Designing a helical minibinder for bacterial HU

A phenylalanine on one helix of the bacterial DNA-binding protein HU offers its ring to a binder, with a lysine one turn away and more nonpolar side chains nearby. The binder here is a helical protein of 66 residues. All structures and binding effects described are computed predictions, not measurements.

Target sequence: MNKSDLIVAMAEVGEISKAAAERILDCFLSKVTESLLRDESVTLSGFGTFSVTSRAGRKGRNPLTGESIDIPAKRVPKFKPGRELKNTISSSGAAASGSITSGTITGGAASGTITK

Starting binder: SFSERMRRRRVRAADRLVRDIDEARRKGDKRALDKLFIQGVATVIELLMYKQKRPAKRLIRALALI

Predicted starting complex, target first:
């Protein structure tokens, strides 16, 4: 799924034009970027958090001269998946047949379906 | 049930956001609209993830008016 597919999905669900859906998505992406530039995280409840983290400095080489150079620490964007998203993906391959049975559930004993 | 309680909580959050967006728009409160826009899109994503299309539609339409 790409940006265009997401625009179509939003336009269909919202019953709005693709142009309007594109404006919403573009504005969201712009505001997330602005927040990250201010070192502020953006939390999407039930999905995850966008934030900025620092990558440690290291040494590199000039590919033309072979000369060793210092590569300074840099800020990089990071996405941390939320618990609900991780749980949804984790359980998607395991049919919830245990939850269909009305058998006894003992403090996590039938909980082969519970992941932390 | 727990699943139905969470479904209703997401619907209430969406409807609250729609009202707050409409009010901030009427007042011309740009600072409030910026915050509500981020919260609004995050809530749309959550509603679509849980396949709650009707409240998502209402919130998407409110966002489109900003």
């Amino acid at each position: 799924m790409n940006k265009s597919d997401l625009i179509v999905a939003m336009a269909e669900v919202g019953e709005i034009s693709k142009a309007a859906a594109e404006r919403i998505l573009d504005c969201f992406l712009s505001k997330v970027t602005e927040s990250l530039l201010r070192d502020e995280s953006v939390t999407l409840s039930g999905f995850g958090t966008f934030s900025v983290t620092s990558r440690a400095g290291r040494k590199g080489r000039n590919p033309l001269t072979g000369e060793s150079i210092d590569i300074p620490a840099k800020r990089v964007p990071k996405f941390k998946p939320g618990r609900e998203l991780k749980n949804t993906i984790s359980s998607s391959g395991a049919a919830a047949s245990g939850s269909i049975t009305s058998g006894t559930i003992t403090g996590g004993a039938a909980s082969g379906t519970i992941t932390k | 049930s727990f699943s139905e309680r969470m479904r209703r909580r997401r619907v209430r959050a969406a409807d609250r956001l729609v009202r707050d967006i409409d009010e901030a728009r009427r007042k011309g409160d740009k600072r409030a609209l910026d915050k509500l826009f981020i919260q609004g899109v995050a809530t749309v994503i959550e509603l679509l993830m849980y396949k709650q299309k009707r409240p998502a539609k209402r919130l998407i339409r409110a966002l489109a008016l900003i």

Binder helix 2 lies against that ring, target Phe28, and against target Lys31, Leu44 and Phe47. Helix 3 covers the target's Val13 to Ile16. Each variant is made from, and compared with, the working design, meaning the best binder so far.

1. Tryptophan in place of Val41, in helix 2, gives a far poorer predicted binder. Valine rests against target Phe28, whereas the variant cannot be placed reliably on the target. The large indole probably lacks room there.

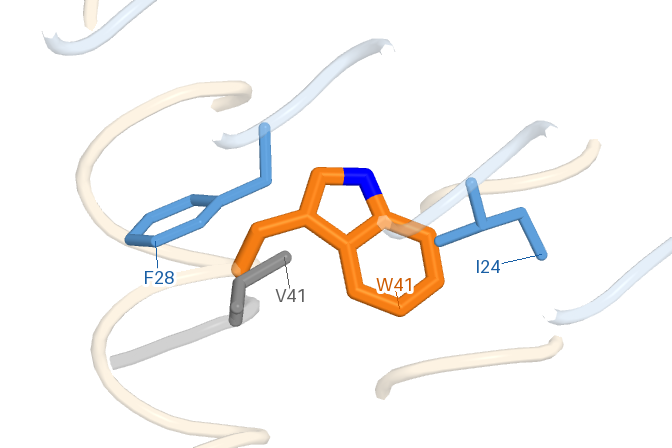
Tryptophan (orange) in place of Val41 (gray), with target Ile24 and Phe28 in blue. Dashes in these pictures mark polar contacts in a single prediction; only those that persist from model to model count as bonds in the text.

2. With methionine in place of Ile38, in helix 2, the modelled interface improves greatly. Isoleucine touches target Lys31; methionine reaches target Phe28 too, perhaps because its flexible chain follows the surface better. Elsewhere, binder Gln39 gains a hydrogen bond to the backbone of target Ser45, while binder Leu63 loses its packing against target Ile24. Met38 enters the working design.

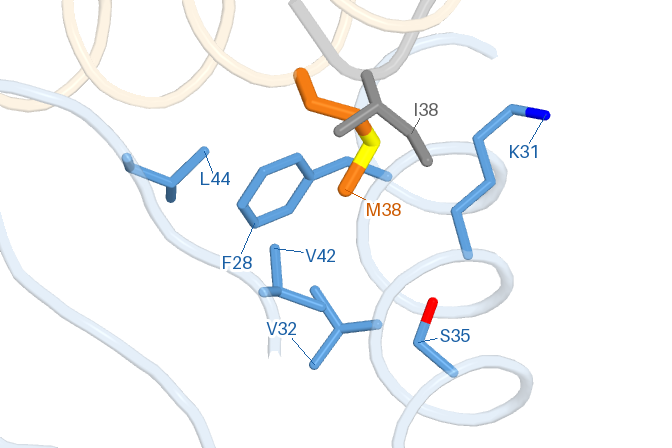
Methionine in place of Ile38, among target Phe28, Lys31, Val32 and Leu44.

3. Tyrosine in place of Glu46 (helix 2) and isoleucine in place of Lys53 (helix 3) leave predicted binding about the same. Glutamate only grazes target Gly46 and Phe47; tyrosine lies against both and target Leu85, and hydrogen-bonds to the glycine's backbone. Either residue at binder position 53 meets target Val13. The added contacts bring no net benefit, and neither replacement is kept.

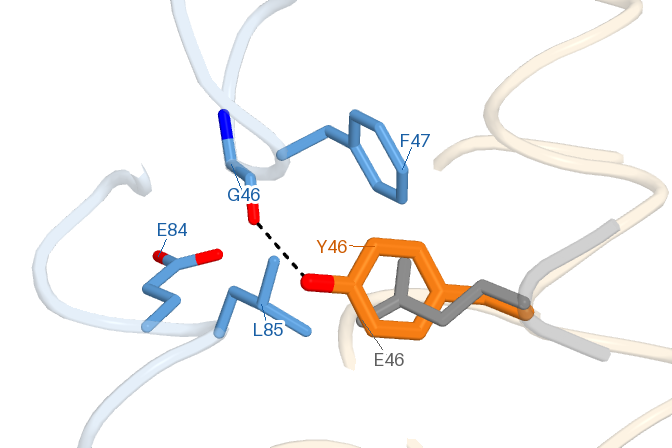
Tyrosine in place of Glu46, near target Gly46, Phe47, Glu84 and Leu85.

4. Phenylalanine in place of Lys57, in helix 3, is predicted to destabilize the complex severely. Lysine runs along target Val13, Gly14 and Glu15, forming a salt bridge with the last. The variant has no dependable binding mode, possibly because a rigid ring suits this polar edge poorly.

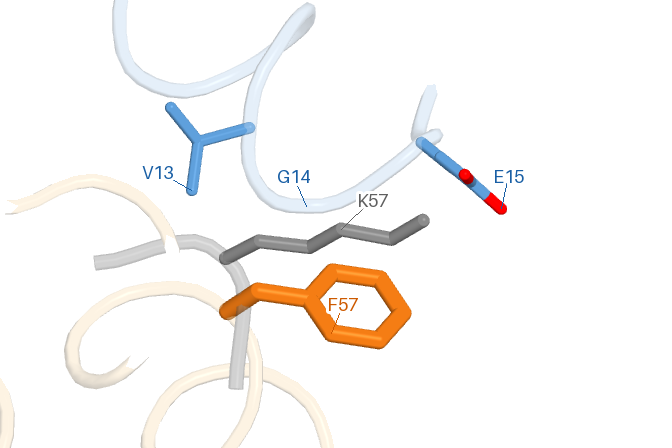
Phenylalanine in place of Lys57, beside target Val13, Gly14 and Glu15.

5. A variant with arginine in place of Ala13 (helix 1) and glutamate in place of Tyr50 (helix 2) is expected to be a stronger binder. Alanine makes no lasting contact, but the long, positive arginine forms a salt bridge with target Glu84. Glutamate only brushes target Thr88, where tyrosine packed. The bridge is a plausible cause, though neither replacement is tested alone. Both are carried forward.

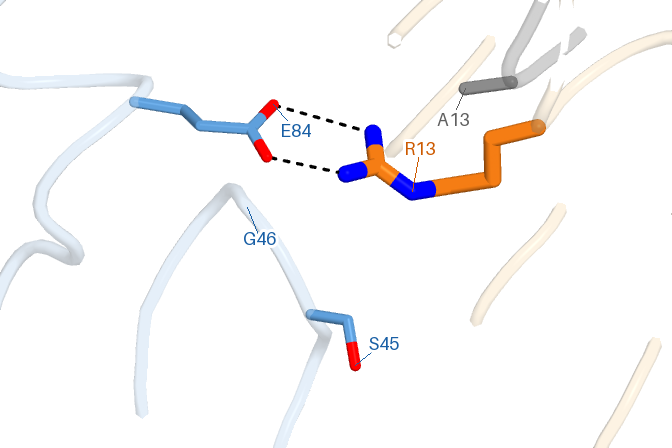
Arginine in place of Ala13, with target Ser45, Gly46 and Glu84.

6. Asparagine in place of Glu50 makes little difference to predicted binding. Both side chains skim target Thr88, suggesting that charge matters little at this peripheral position. The working design keeps glutamate.

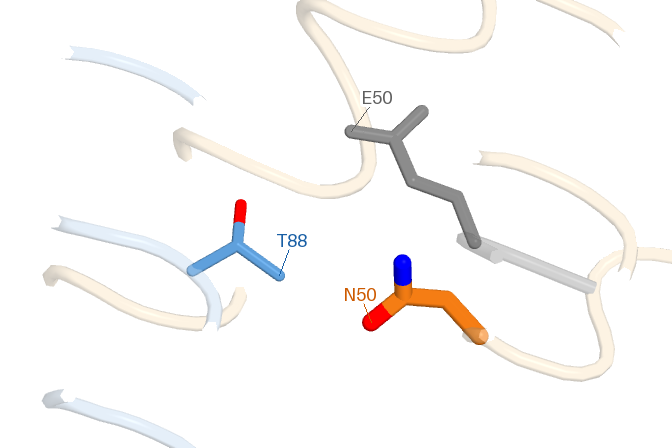
Asparagine in place of Glu50, near target Thr88.

7. With isoleucine back in place of Met38, the modelled interface deteriorates. Here both residues touch target Phe28 and Lys31, so the contacts alone do not explain the difference. Isoleucine's branching near the backbone may give a less comfortable fit.

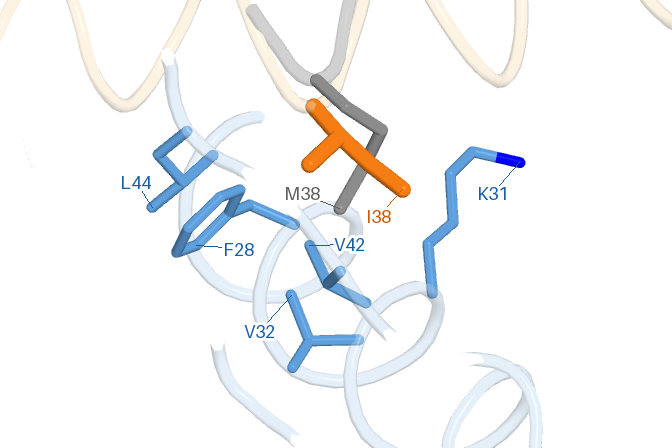
Isoleucine in place of Met38, among target Phe28, Lys31, Val32 and Leu44.

8. Isoleucine in place of Leu48, in helix 2, yields a comparable predicted binder. Leucine touches target Ala9, Met10 and Val13, and isoleucine retains the first two. This nonpolar patch seems to accept either shape, and leucine stays.

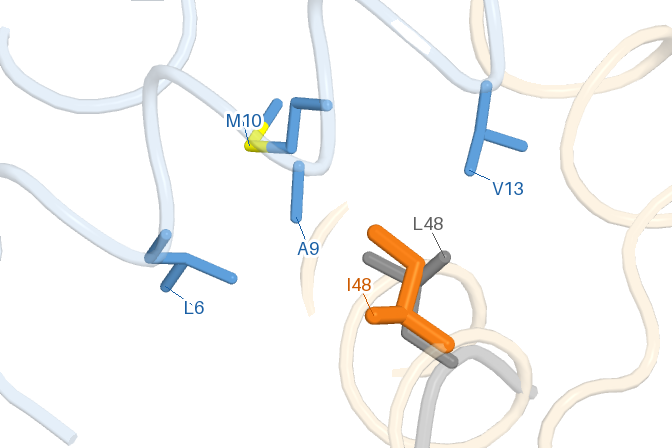
Isoleucine in place of Leu48, with target Leu6, Ala9, Met10 and Val13.

9. Valine in place of Asp34 and leucine in place of Met38, both in helix 2, are expected to make a much weaker binder. The aspartate's salt bridge to target Lys31 disappears, and leucine keeps target Phe28 but misses that lysine, as binder Phe37 now does. Releasing the lysine probably matters, although the two replacements' shares cannot be separated.

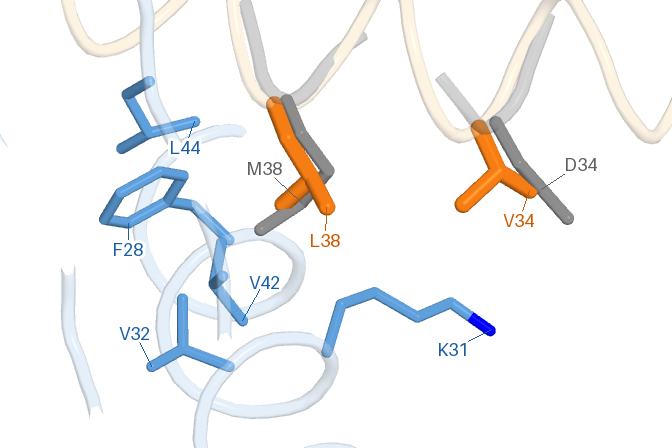
Valine in place of Asp34 and leucine in place of Met38, near target Phe28 and Lys31.

10. Leucine in place of Val44 (helix 2), together with isoleucine in place of Lys53, is predicted to destabilize the complex greatly. Beforehand, valine scarcely reaches target Met10 and lysine rests on target Val13; afterwards, no trustworthy arrangement emerges. Since variant 3 tolerates binder Ile53, crowding by the larger leucine is the likelier, though unproven, cause.

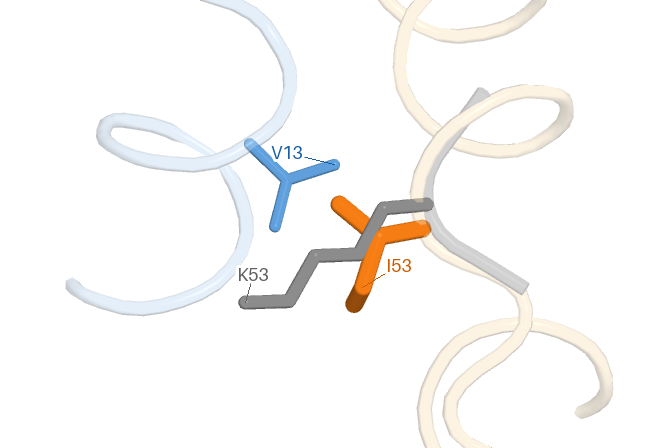
Isoleucine in place of Lys53 near target Val13, with the variant laid onto the earlier design's pose.

11. Methionine in place of Glu46 and asparagine in place of Glu50 are predicted to stabilize the complex. Binder Glu46 touches target Phe47, while methionine also reaches target Glu84 and Leu85, and binder Met49 joins it on that leucine. Binder position 50 still only skims target Thr88. Asparagine alone changes little in variant 6, so methionine probably supplies the gain, adding nonpolar packing and removing a negative charge near target Glu84. Both join the working design.

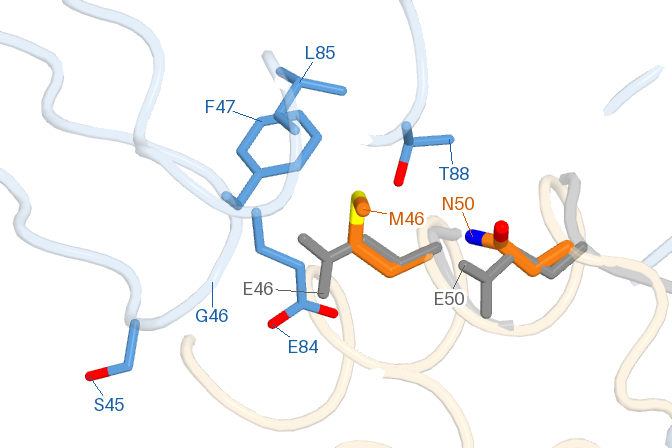
Methionine in place of Glu46 and asparagine in place of Glu50, with target Phe47, Glu84, Leu85 and Thr88.

12. With glutamate in place of both Lys53 and Lys57, predicted binding holds roughly steady. Both still touch target Val13, but the salt bridge from binder position 57 to target Glu15 becomes a close pairing of like charges. The bridge thus appears dispensable, pointing to ring shape or hydrophobicity as the trouble in variant 4. The lysines remain.

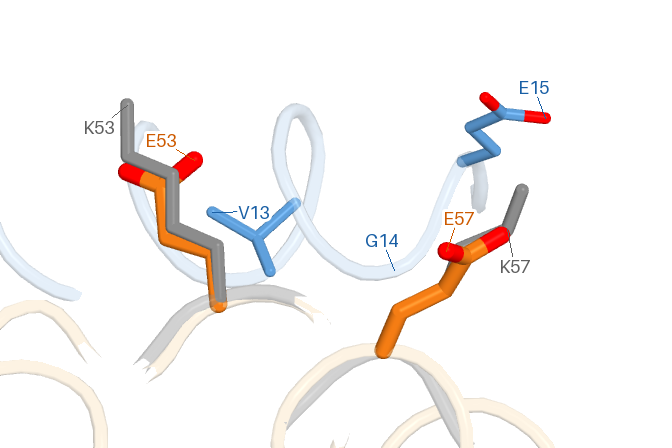
Glutamate in place of Lys53 and Lys57, beside target Val13, Gly14 and Glu15.

13. Aspartate in place of Asn50 and valine in place of Arg61 (helix 3) give a similar predicted binder. Aspartate stays at the fringe of target Thr88, and valine gives up arginine's hydrogen bonds to the backbone of target Gly14 and Glu15. New hydrogen bonds from binder Ser3 and Arg10 to target Ser91 and Thr88, respectively, may compensate. Neither replacement is adopted.

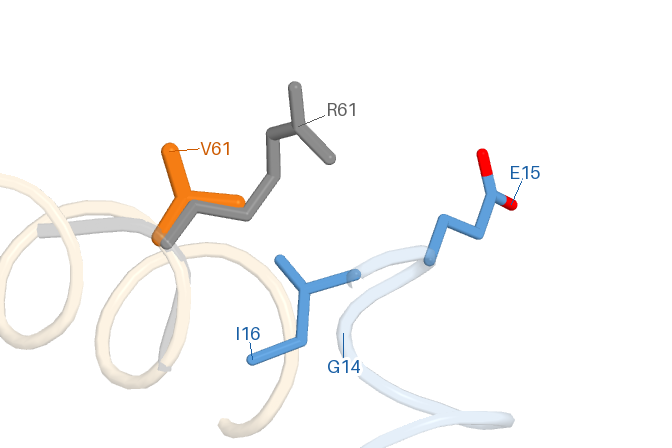
Valine in place of Arg61, near target Gly14, Glu15 and Ile16.

14. Isoleucine in place of Leu48, now in the design carrying Met46, has no clear effect on predicted stability. Contact shifts from target Val13 to target Ala9 and Met10, apparently an even exchange of nonpolar surfaces. Leucine is retained.

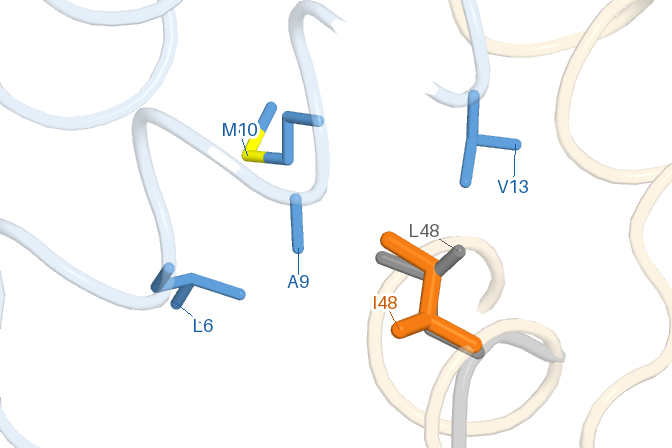
Isoleucine in place of Leu48, beside target Leu6, Ala9, Met10 and Val13.

15. Leucine in place of Lys53 and valine in place of Ile60, both in helix 3, leave the modelled interface about as favorable. Leucine keeps the contact with target Val13. The shorter valine holds target Gly14 and Ile16 but loses target Met10 and Val13, perhaps offset by binder Ala56 meeting the latter. The working design is unchanged.

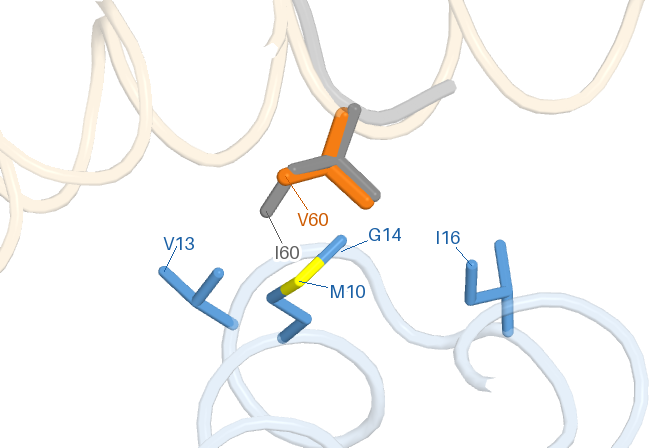
Valine in place of Ile60, among target Met10, Val13, Gly14 and Ile16.

16. Isoleucine in place of Gln39 (helix 2) and phenylalanine in place of Leu63 (helix 3) produce a poorer predicted binder. Isoleucine keeps contact with target Leu44 but cannot reproduce glutamine's hydrogen bond to the backbone of target Ser45. Phenylalanine settles against target Ile24, which leucine only grazes. The lost bond may outweigh that packing, but either replacement could be responsible.

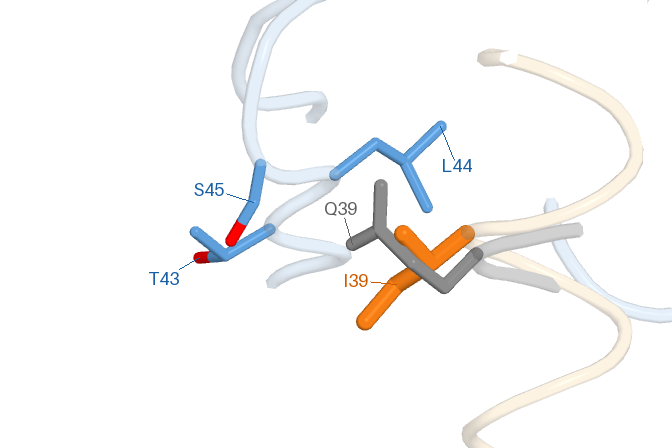
Isoleucine in place of Gln39, with target Thr43, Leu44 and Ser45.

17. With alanine in place of Met38 and glycine in place of Val41, the modelled interface deteriorates. Both small residues fall nearly out of reach of target Phe28, alanine misses target Lys31, and binder Phe37 loses its hold on both. The pair probably leaves a gap, and glycine may also loosen the helix.

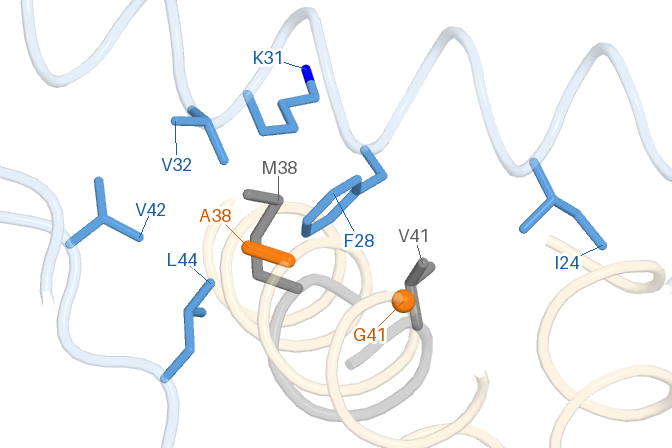
Alanine in place of Met38 and glycine in place of Val41, near target Ile24, Phe28, Lys31 and Leu44.

18. The variant with alanine in place of Met38 and isoleucine in place of Met46 is expected to be a weaker binder. Alanine touches target Phe28 but not Lys31, and isoleucine keeps target Phe47 but not Glu84 or Leu85. Shorter reach at either position could account for the result.

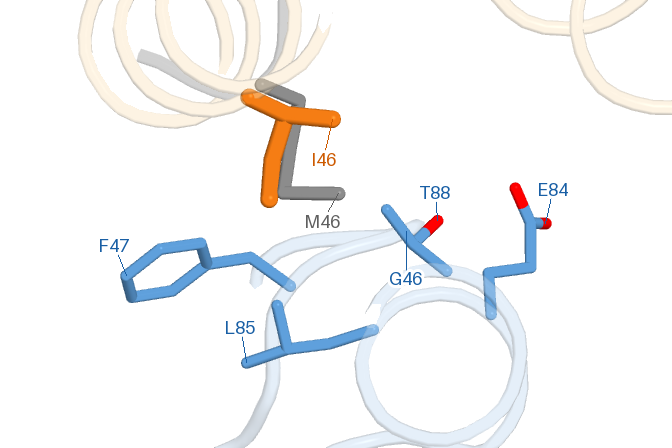
Isoleucine in place of Met46, among target Phe47, Glu84, Leu85 and Thr88.

The best design overall is variant 11, a far better predicted binder than the start, from which it differs by Arg13, Met38, Met46 and Asn50.

Final binder: SFSERMRRRRVRRADRLVRDIDEARRKGDKRALDKLFMQGVATVIMLLMNKQKRPAKRLIRALALI

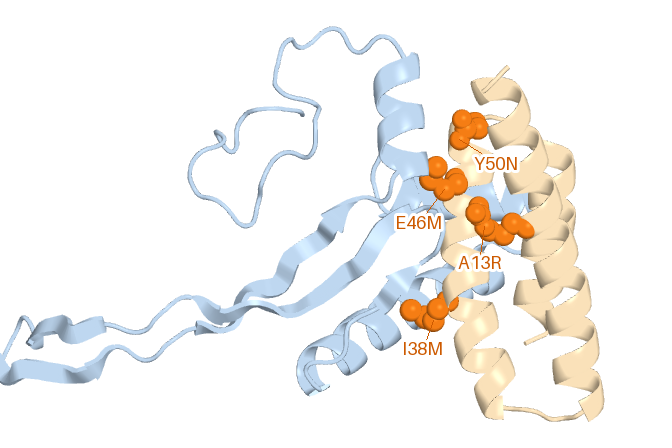
The final complex, with the target pale blue, the binder pale orange and side chains that differ from the start as orange spheres.

The predictions favor an interface carried by binder helix 2. Around target Phe28 and Lys31, they favor a long, flexible methionine at binder position 38, supported by the binder's compact Val41, aromatic Phe37 and acidic Asp34. A second methionine at binder position 46 suits target Phe47 and Leu85. An arginine at binder position 13 facing target Glu84, and a glutamine at 39 bonding to the target backbone, also appear useful, though that evidence comes from paired replacements.

Binder positions 48, 50, 60 and 61 tolerate some variation, as does 53 in most combinations, and 57 accepts either charge. The predictions argue against large aromatic rings at binder positions 41 and 57, shorter or branched residues at 38, and probably extra bulk at 44. Above all, they favor keeping target Phe28 and Lys31 snugly covered without crowding them.